# A minibinder against a bacterial PBP domain-containing protein

The starting design is a helical minibinder of 73 residues that lays its first and third helices against a bacterial PBP domain-containing protein. Every structure and every judgement of binding here is computed, and none has been measured.

Target sequence: MKAKLLFLSVLFLCIKADMSAQVAVIVNKSVPVGSINKAKLLDIYSISEKKWDNGQKIVVFDLKTEDSAKEKFYRYIGKSNAELKKTWMRVQLTGAGSAPQALYSDDEIVSRVASTPGAIGFVELKNVNGSVRVVAKIE

Starting design: QNLPEAAYARTMDERFDLLQEFDALRRQGRFDDRARRDLTRRARAYARRIPDYDDEGARTLAELIAGVLRAPA

Here is the predicted structure of the unmutated complex.
């Protein structure tokens, strides 16, 4: 009896872990890549890489709203949003580039990525539609 | 002297937002004398409330305030 309760508790914890929201990294259909790895995402979001391979400008979107998808994305690329904001301010003040524009919802990110050549952003996977391309999934 | 990570993140967010507001108003041509004074006041009030944990943060605010004071109306 007690051993079965312990096994059920462990199974419940595993089920909860599997129900975590997946994050999709999305790009405008003009973007010339099929997939993007973690290191490339960090370079893009650090504004260290500013153009796609075809010379098109990378337009980076951030999410203003704090949620678990945003935490998961920044944990995945290996720098916090606060650390990156420090970098973005430096880039902006030195004239080396522009800070990402922060948007207020996944639907806004999908709409803006769909309508902006060269754009990249992140959203919960469930909120993706056919107007954009997925180039990474974060489990 | 060390802020918890969450408090540090909030202070960085506020600093970043002040800079974005300045840049947006300037780019949109809505950076008149009233907007300039208001943003300067808010940046200085922020600086008085939040301990400076790094020289870069203090430089960022000083550059923001100097930029606000120098920008044409």
């Amino acid at each position: 009896m007690k051993a079965k309760l312990l096994f059920l508790s462990v199974l419940f914890l595993c089920i909860k872990a599997d129900m975590s929201a997946q994050v999709a990294v999305i790009v405008n259909k003009s973007v010339p890549v099929g997939s993007i790895n973690k290191a490339k995402l960090l370079d893009i979001y650090s504004i260290s890489e500013k153009k796609w391979d075809n010379g098109q400008k990378i337009v980076v979107f951030d999410l203003k709203t704090e949620d678990s998808a945003k935490e998961k994305f920044y944990r995945y690329i290996g720098k916090s949003n606060a650390e990156l904001k420090k970098t973005w301010m430096r880039v902006q003040l030195t004239g080396a580039g522009s800070a990402p524009q922060a948007l207020y919802s996944d639907d806004e990110i999908v709409s803006r990525v769909a309508s902006t050549p060269g754009a990249i952003g992140f959203v919960e996977l469930k909120n993706v539609n056919g107007s954009v391309r997925v180039v990474a999934k974060i489990e | 002297q060390n802020l918890p990570e969450a408090a540090y993140a909030r202070t960085m967010d506020e600093r970043f937002d002040l800079l974005q507001e300045f840049d947006a108003l300037r780019r949109q041509g809505r950076f008149d004398d009233r907007a300039r004074r208001d943003l300067t006041r808010r940046a200085r009030a922020y600086a008085r409330r939040i301990p400076d944990y790094d020289d870069e943060g203090a430089r960022t605010l000083a550059e923001l305030i100097a930029g606000v004071l120098r920008a044409p109306a």

The site is mostly a helical stretch of the target, where nonpolar A82, W88, M89 and L93 sit among positively charged K85, K86 and R90. Binder helix 1 covers it with M12, R15, F16 and L19, while Q20 and D23 hydrogen-bond to target Q92. From helix 3, T60 and E63 rest on target L93. The binder's D13, D17, D54 and E56 form salt bridges with the target's K85, K64, K86 and R90, respectively.

## Step 1: R to L at position 15

We replace R15, which lies against target M89 from helix 1, with leucine. The variant's predicted grip is far tighter than the starting design's, and it becomes the best design so far.

L15 still rests on M89. Binder L64 now reaches target L93, and binder D13 trades an unfavorable approach to target E66 for a salt bridge with target K64. Leucine probably suits methionine because it covers that nonpolar side chain without bringing a charge along.

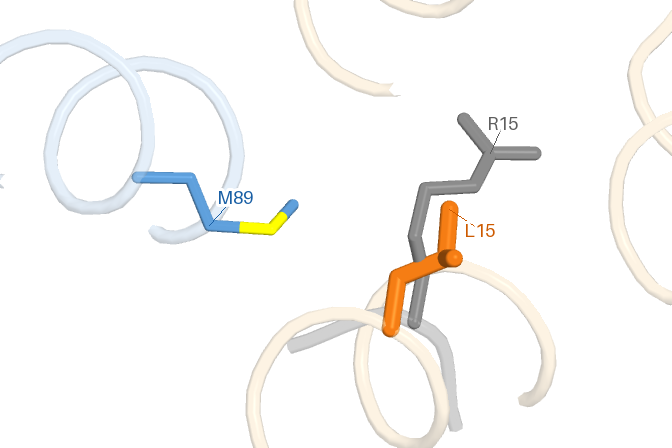
R to L at position 15 beside target M89, with the old side chain gray, the new one orange and the target blue. Only one of the repeated predictions is pictured each time, with dashes for its possible hydrogen bonds; the text follows the consensus of the predictions, so the two can differ.

## Step 2: Y to A at position 8

Y8 in helix 1 leans on target A82 and hydrogen-bonds to target K86. With alanine here, the binder is predicted to grip far worse, so tyrosine stays.

A8 makes no lasting contact, and binder D13 loses its bridge to target K64. A methyl group seems too short to anchor this end of the helix.

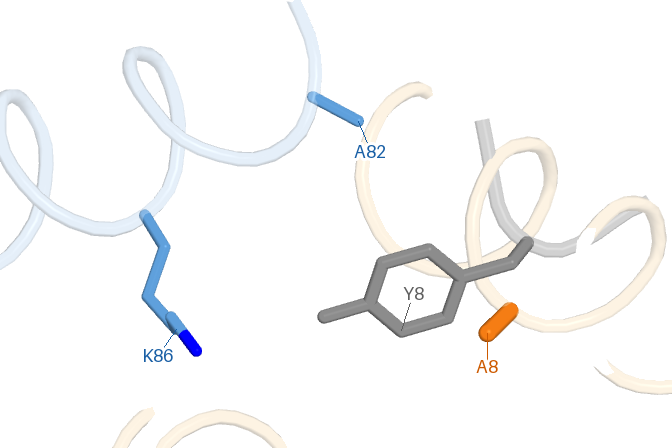
Y to A at position 8, with target A82 and K86.

## Step 3: F to Q at position 16

F16, on helix 1 among target K85, W88, M89 and A99, becomes glutamine. Predicted binding is severely impaired, and the change is dropped.

The variant has no reliable placement on the target, so there are no new contacts to read. A flexible, polar amide is presumably a poor substitute for a ring in this largely nonpolar pocket.

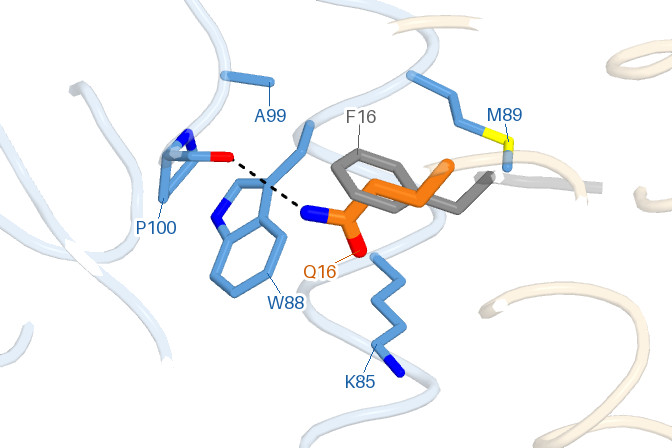
F to Q at position 16, with target K85, W88, M89, A99 and P100.

## Step 4: R to N at position 44

R44 in helix 2 has no persistent contact with the target and becomes asparagine. Against the best design so far, the variant is computed to bind better, and we carry it forward.

N44 does not engage the target either, so the contacts leave this gain unexplained.

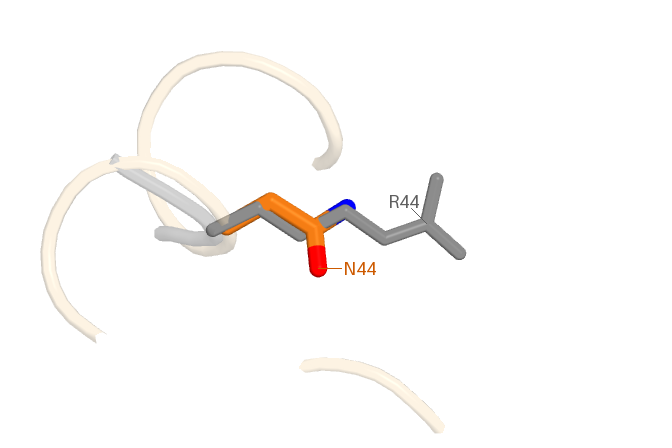
R to N at position 44, with no target residue near enough to draw.

## Step 5: L to Q at position 19

L19 in helix 1 touches target M89, Q92 and L93. With glutamine in its place, the modelled complex seems more loosely bound, and the variant is set aside.

Q19 hydrogen-bonds to the backbone of M89 and still lies against M89 and L93, but no longer against Q92. The new bond may not repay the cost of taking an amide out of water.

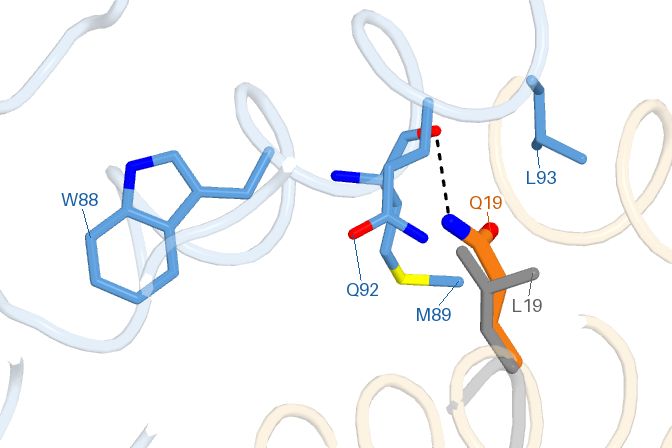
L to Q at position 19, with target W88, M89, Q92 and L93.

## Step 6: N to I at position 2, D to L at position 23, E to D at position 56

Binder N2 sits in a loop without a target partner, D23 in helix 1 now only grazes target Q92, and E56 in helix 3 pairs with target K86. Put simply, the three changes are expected to make the binder stick less tightly, and none is kept.

I2 stays free, L23 rests on Q92, and D56 keeps the salt bridge. Binder L61 gains contact with target K86, M89 and R90 as binder T60 leaves M89. Added contacts evidently need not help, though we cannot say which change is responsible.

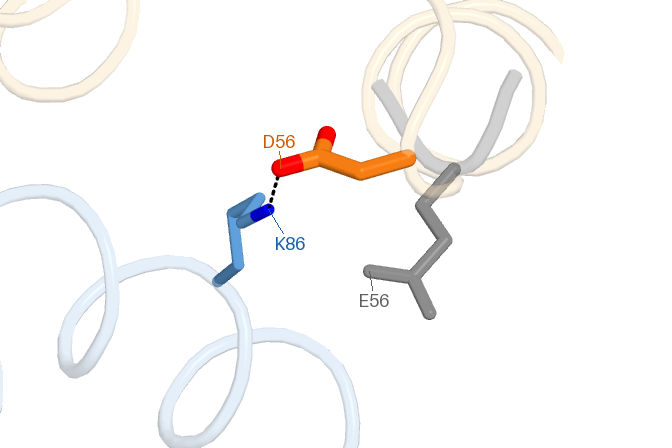
E to D at position 56 beside target K86, with the old binder laid onto the new pose.

## Step 7: Q to N at position 20, D to A at position 23, L to E at position 64

On helix 1, Q20 hydrogen-bonds to target Q92 and D23 brushes it, while L64 on helix 3 lies against target L93. The triple variant's predicted grip is far looser, and it is discarded.

N20 hardly reaches Q92, A23 has no stable contact, and E64 forms a salt bridge with target R90. Binder D55, G57 and L61 pick up contacts, but Y8 and D54 lose their polar links to target K86. Trading a nonpolar contact for a charge at position 64 is a plausible cost, though it cannot be separated from the two shortenings.

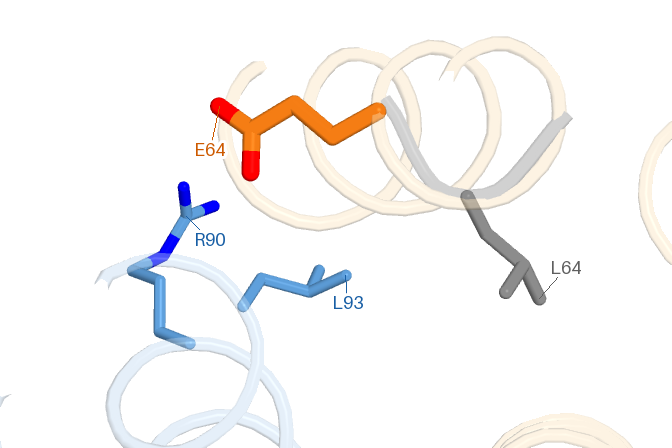
L to E at position 64 with target R90 and L93, the old binder overlaid on the new pose.

## Step 8: A to L at position 9, D to E at position 23, L to A at position 64

A9 and D23 in helix 1 lightly touch target A82 and Q92, respectively, and binder L64 covers target L93. With these changes, the binder is predicted to grip far worse, so we keep none.

L9 settles on A82, but binder M12 loses that contact. E23 only skims Q92, and A64 scarcely reaches L93, which binder I65 now meets. L9 may displace M12, or A64 may be too small, and this variant cannot distinguish the two.

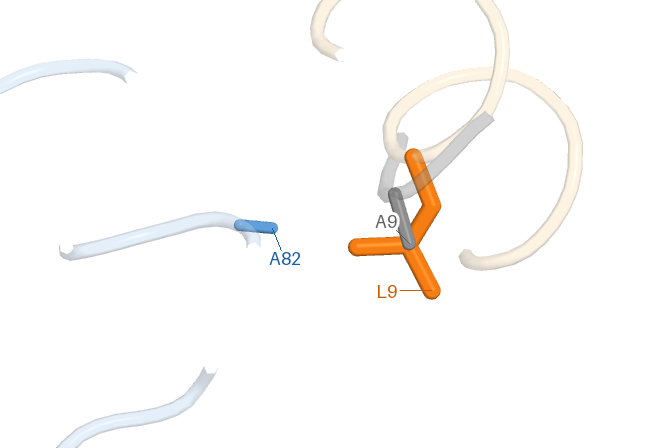
A to L at position 9, with target A82.

## Step 9: E to Y at position 56, T to Y at position 60, L to M at position 64

All three are on helix 3, where E56 pairs with target K86, T60 touches target M89 and L64 touches target L93. Modelled binding is impaired, and the set is dropped.

Y56 has a backbone hydrogen bond with K86 in place of the salt bridge, Y60 finds no steady partner, and M64 stays on L93. Binder Y8 and D54 also lose their polar links to K86. Poorer pairing around that lysine may contribute, but no single change is isolated.

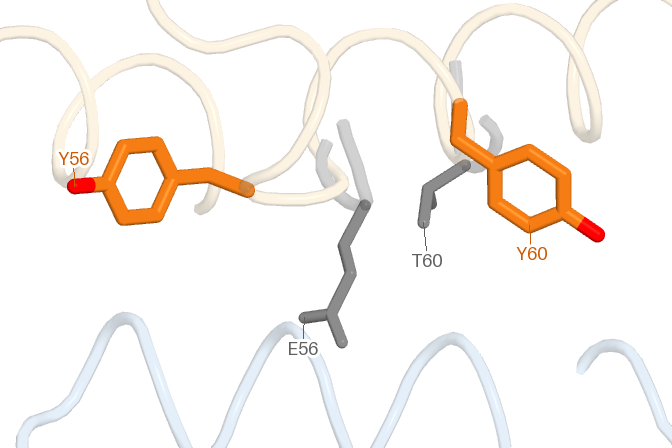
T to Y at position 60 and E to Y at position 56, with the old binder laid onto the new pose and no target residue close enough to draw.

## Step 10: I to V at position 50

I50, a binder loop residue with no regular target contact, is shortened to valine. Relative to the best design so far, predicted binding is worse, and isoleucine stays.

V50 is likewise off the interface, and binder E56 gains a contact with target R90. Neither observation explains the loss.

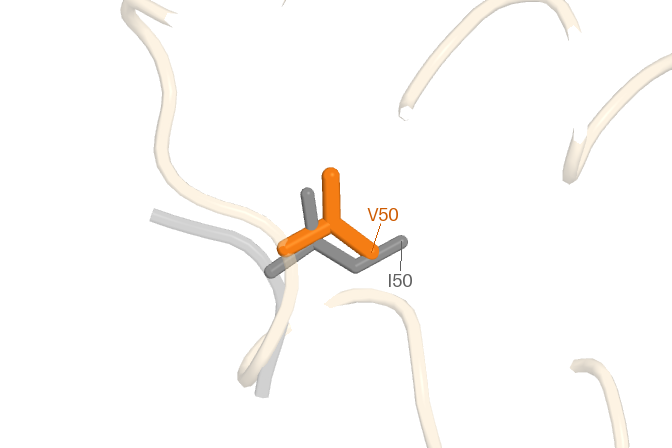
I to V at position 50, with no target residue within drawing range.

## Step 11: D to S at position 13

D13 in helix 1 forms salt bridges with target K64 and K85. With serine here, the modelled complex seems about as tightly bound, and the change is not adopted.

S13 hydrogen-bonds to K85. The salt bridges apparently add little beyond that, as often happens where water competes for charged groups.

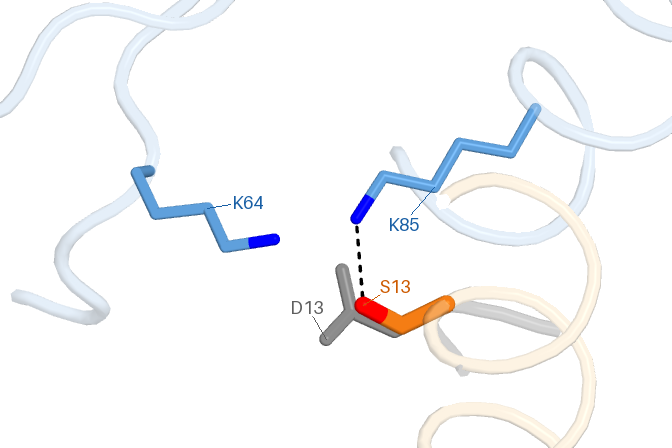
D to S at position 13, with target K64 and K85.

## Step 12: L to Q at position 19, Y to L at position 46, P to M at position 72

Binder L19 rests on target M89, Q92 and L93, whereas Y46 in helix 2 and P72 in helix 3 have no sustained target contact. Together, the changes are predicted to make the binder stick more tightly, and all three enter the best design so far.

Q19 hydrogen-bonds to the backbone of M89 and lies against M89 and Q92, while L46 and M72 remain off the interface. Binder M12 gains target K85, and binder T60 and L64 gain target K86, although binder Y8, D13 and D54 each lose a polar link. Glutamine alone was unfavorable in step 5, so the gain presumably depends on one or both of the other changes, perhaps through how the helices settle together.

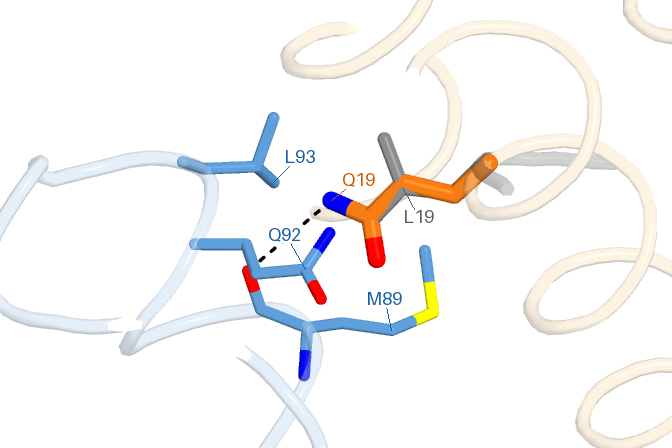
L to Q at position 19, with target M89, Q92 and L93.

## Step 13: Q to I at position 20

Binder Q20, which now just brushes target Q92 and A99, becomes isoleucine. The variant's computed grip is looser, so glutamine stays.

I20 touches the same residues just as lightly, and binder Q19 gains a hydrogen bond to Q92. The contacts offer no clear cause, though a polar residue may suit this rim position better.

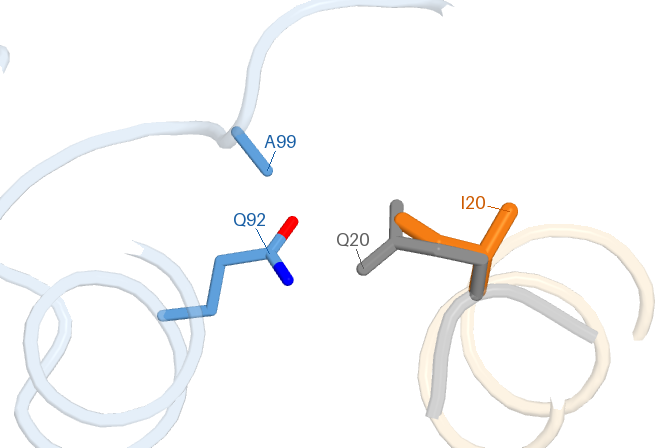
Q to I at position 20, with target Q92 and A99.

## Step 14: F to A at position 16

Binder F16 still sits among target K85, W88, M89 and A99. With alanine there, the binder is expected to grip far worse, and we keep the ring.

A16 reaches only K85 and M89. Binder D13 loses its bridge to K85, and binder Q19 its bond to the M89 backbone. Taken with step 3, this suggests that the pocket needs a large nonpolar group.

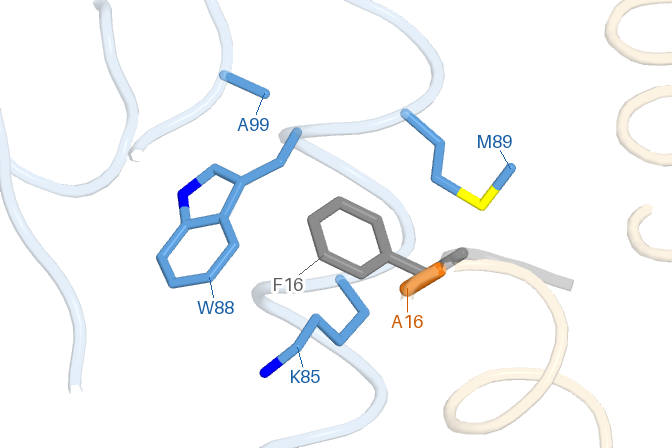
F to A at position 16, with target K85, W88, M89 and A99.

## Step 15: Q to W at position 19

Tryptophan replaces binder Q19, which bonds to the backbone of target M89 and touches target M89 and Q92. Predicted binding is impaired, and the change is dropped.

W19 covers M89, Q92 and L93 and hydrogen-bonds to Q92, but the backbone bond is gone. Binder Y8 also leaves target A82, and binder D23 loses its bond to Q92. The bulky ring may win its contacts at the expense of others along the helix.

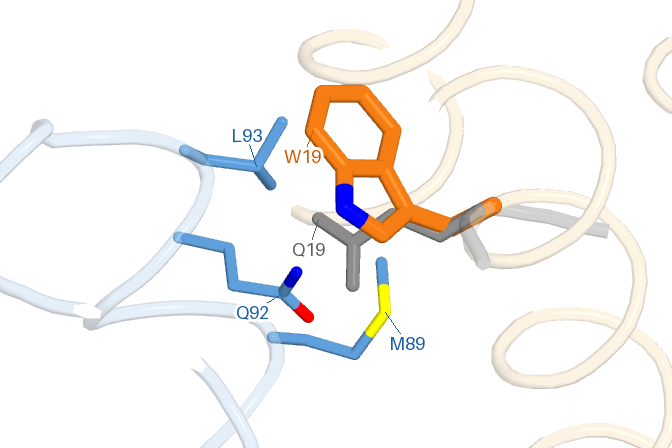
Q to W at position 19, with target M89, Q92 and L93.

## Step 16: D to L at position 23

Binder D23, currently hydrogen-bonded to target Q92, becomes leucine. The variant and the best design so far are about equivalent in predicted binding, so aspartate stays.

L23 leans on Q92, and binder Q19 now supplies a hydrogen bond to it. The exchange appears to be roughly even.

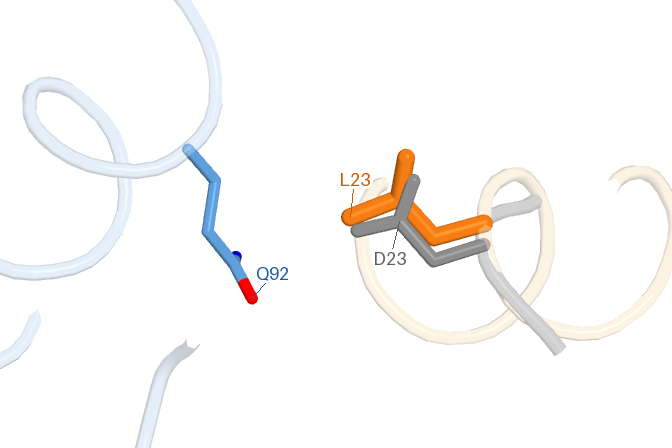
D to L at position 23, with target Q92.

## Step 17: L to P at position 15

L15 lies within helix 1, against target M89. With proline here, the computed complex seems far more loosely bound, and leucine is retained.

No dependable binding arrangement emerges. Proline lacks the backbone NH that a helix uses for hydrogen bonding, so it probably distorts the segment carrying binder M12 and F16.

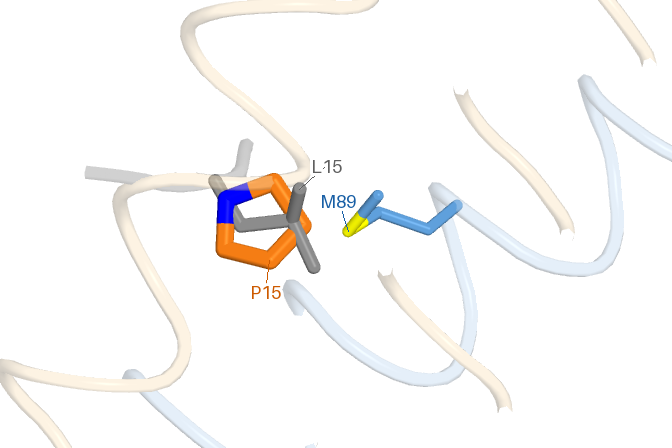
L to P at position 15 beside target M89, with the variant laid onto the earlier design's pose.

## Step 18: M to Y at position 12, Q to Y at position 20, G to F at position 67

M12 in helix 1 lies across target A82, K85 and K86. Binder Q20 grazes target Q92 and A99, and G67 in helix 3 grazes target L93. Put simply, the three rings are predicted to make the binder stick far less tightly, and none is kept.

The binder shifts on the target. Y12 contacts target K85, W88 and M89 and bonds to Q92, Y20 meets target Q101, and F67 rests on L93. Binder L15 leaves M89, and binder F16 gives up K85 and W88. Dislodging those two residues probably matters, though the shift cannot be assigned to one change.

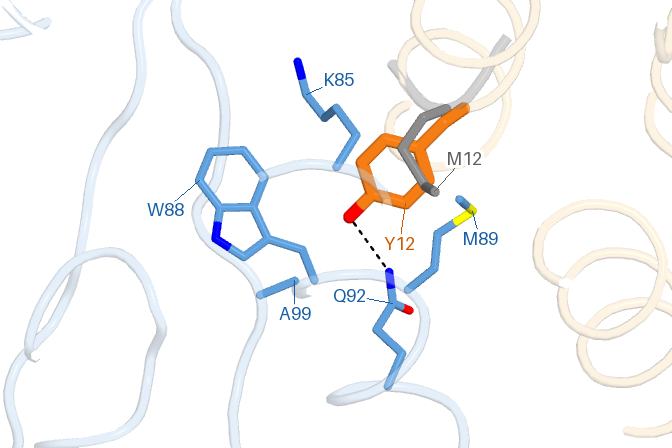
M to Y at position 12 with target K85, W88, M89, Q92 and A99, the old binder overlaid on the new pose.

## Step 19: G to F at position 67

Binder G67, in glancing contact with target L93, now becomes phenylalanine on its own. The variant's predicted grip is far looser, so glycine stays.

F67 lies on L93, and binder Q19 moves its packing from target Q92 to L93. There may be too little room for a ring here. This change alone is costly, so it could account for much of the loss in step 18.

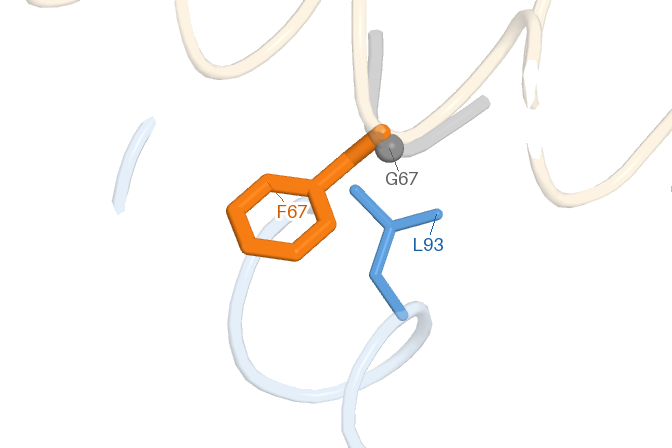
G to F at position 67, with target L93.

## The final design and what this target wants

The best design overall comes from step 12 and is predicted to bind far better than the start. It carries R to L at position 15, L to Q at position 19, R to N at position 44, Y to L at position 46 and P to M at position 72.

Final design: QNLPEAAYARTMDELFDLQQEFDALRRQGRFDDRARRDLTRRANALARRIPDYDDEGARTLAELIAGVLRAMA

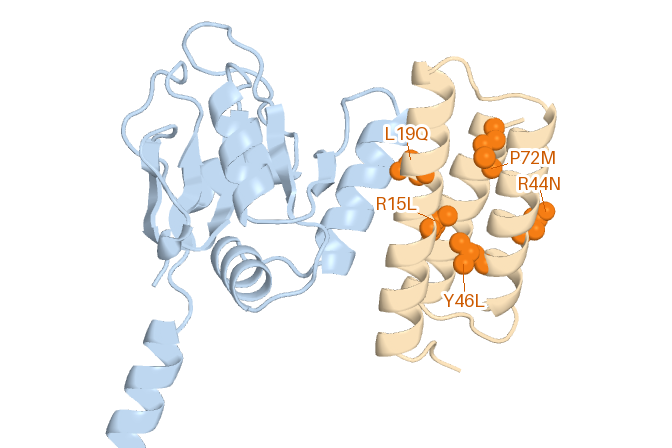
The final complex, with the target pale blue, the binder pale orange and side chains that differ from the start as orange spheres.

The predictions favor an unbroken helix 1 with a nonpolar face toward the target. The clearest preferences are leucine at position 15 against target M89, phenylalanine at 16 among target K85, W88, M89 and A99, and tyrosine at 8 against target A82. Binder M12 and L64 extend that surface and look worth keeping, although they were only changed in combinations. Position 19 favors a medium-sized side chain: leucine beats glutamine in a direct swap, while glutamine serves alongside L46 and M72 and there beats tryptophan.

Around this core, binder D13, D17 and E63 pair with target K85, K64 and R90. The rim allows some freedom, accepting serine at 13 and leucine at 23, although position 20 prefers glutamine to isoleucine. Positions off the interface, such as 44 and 50, also affect predicted binding for reasons the contacts do not reveal.

The predictions argue against trimming the rings at 8 and 16, putting arginine or proline at 15, and placing a bulky ring at 67. They favor preserving the fit around target M89 over simply adding contacts.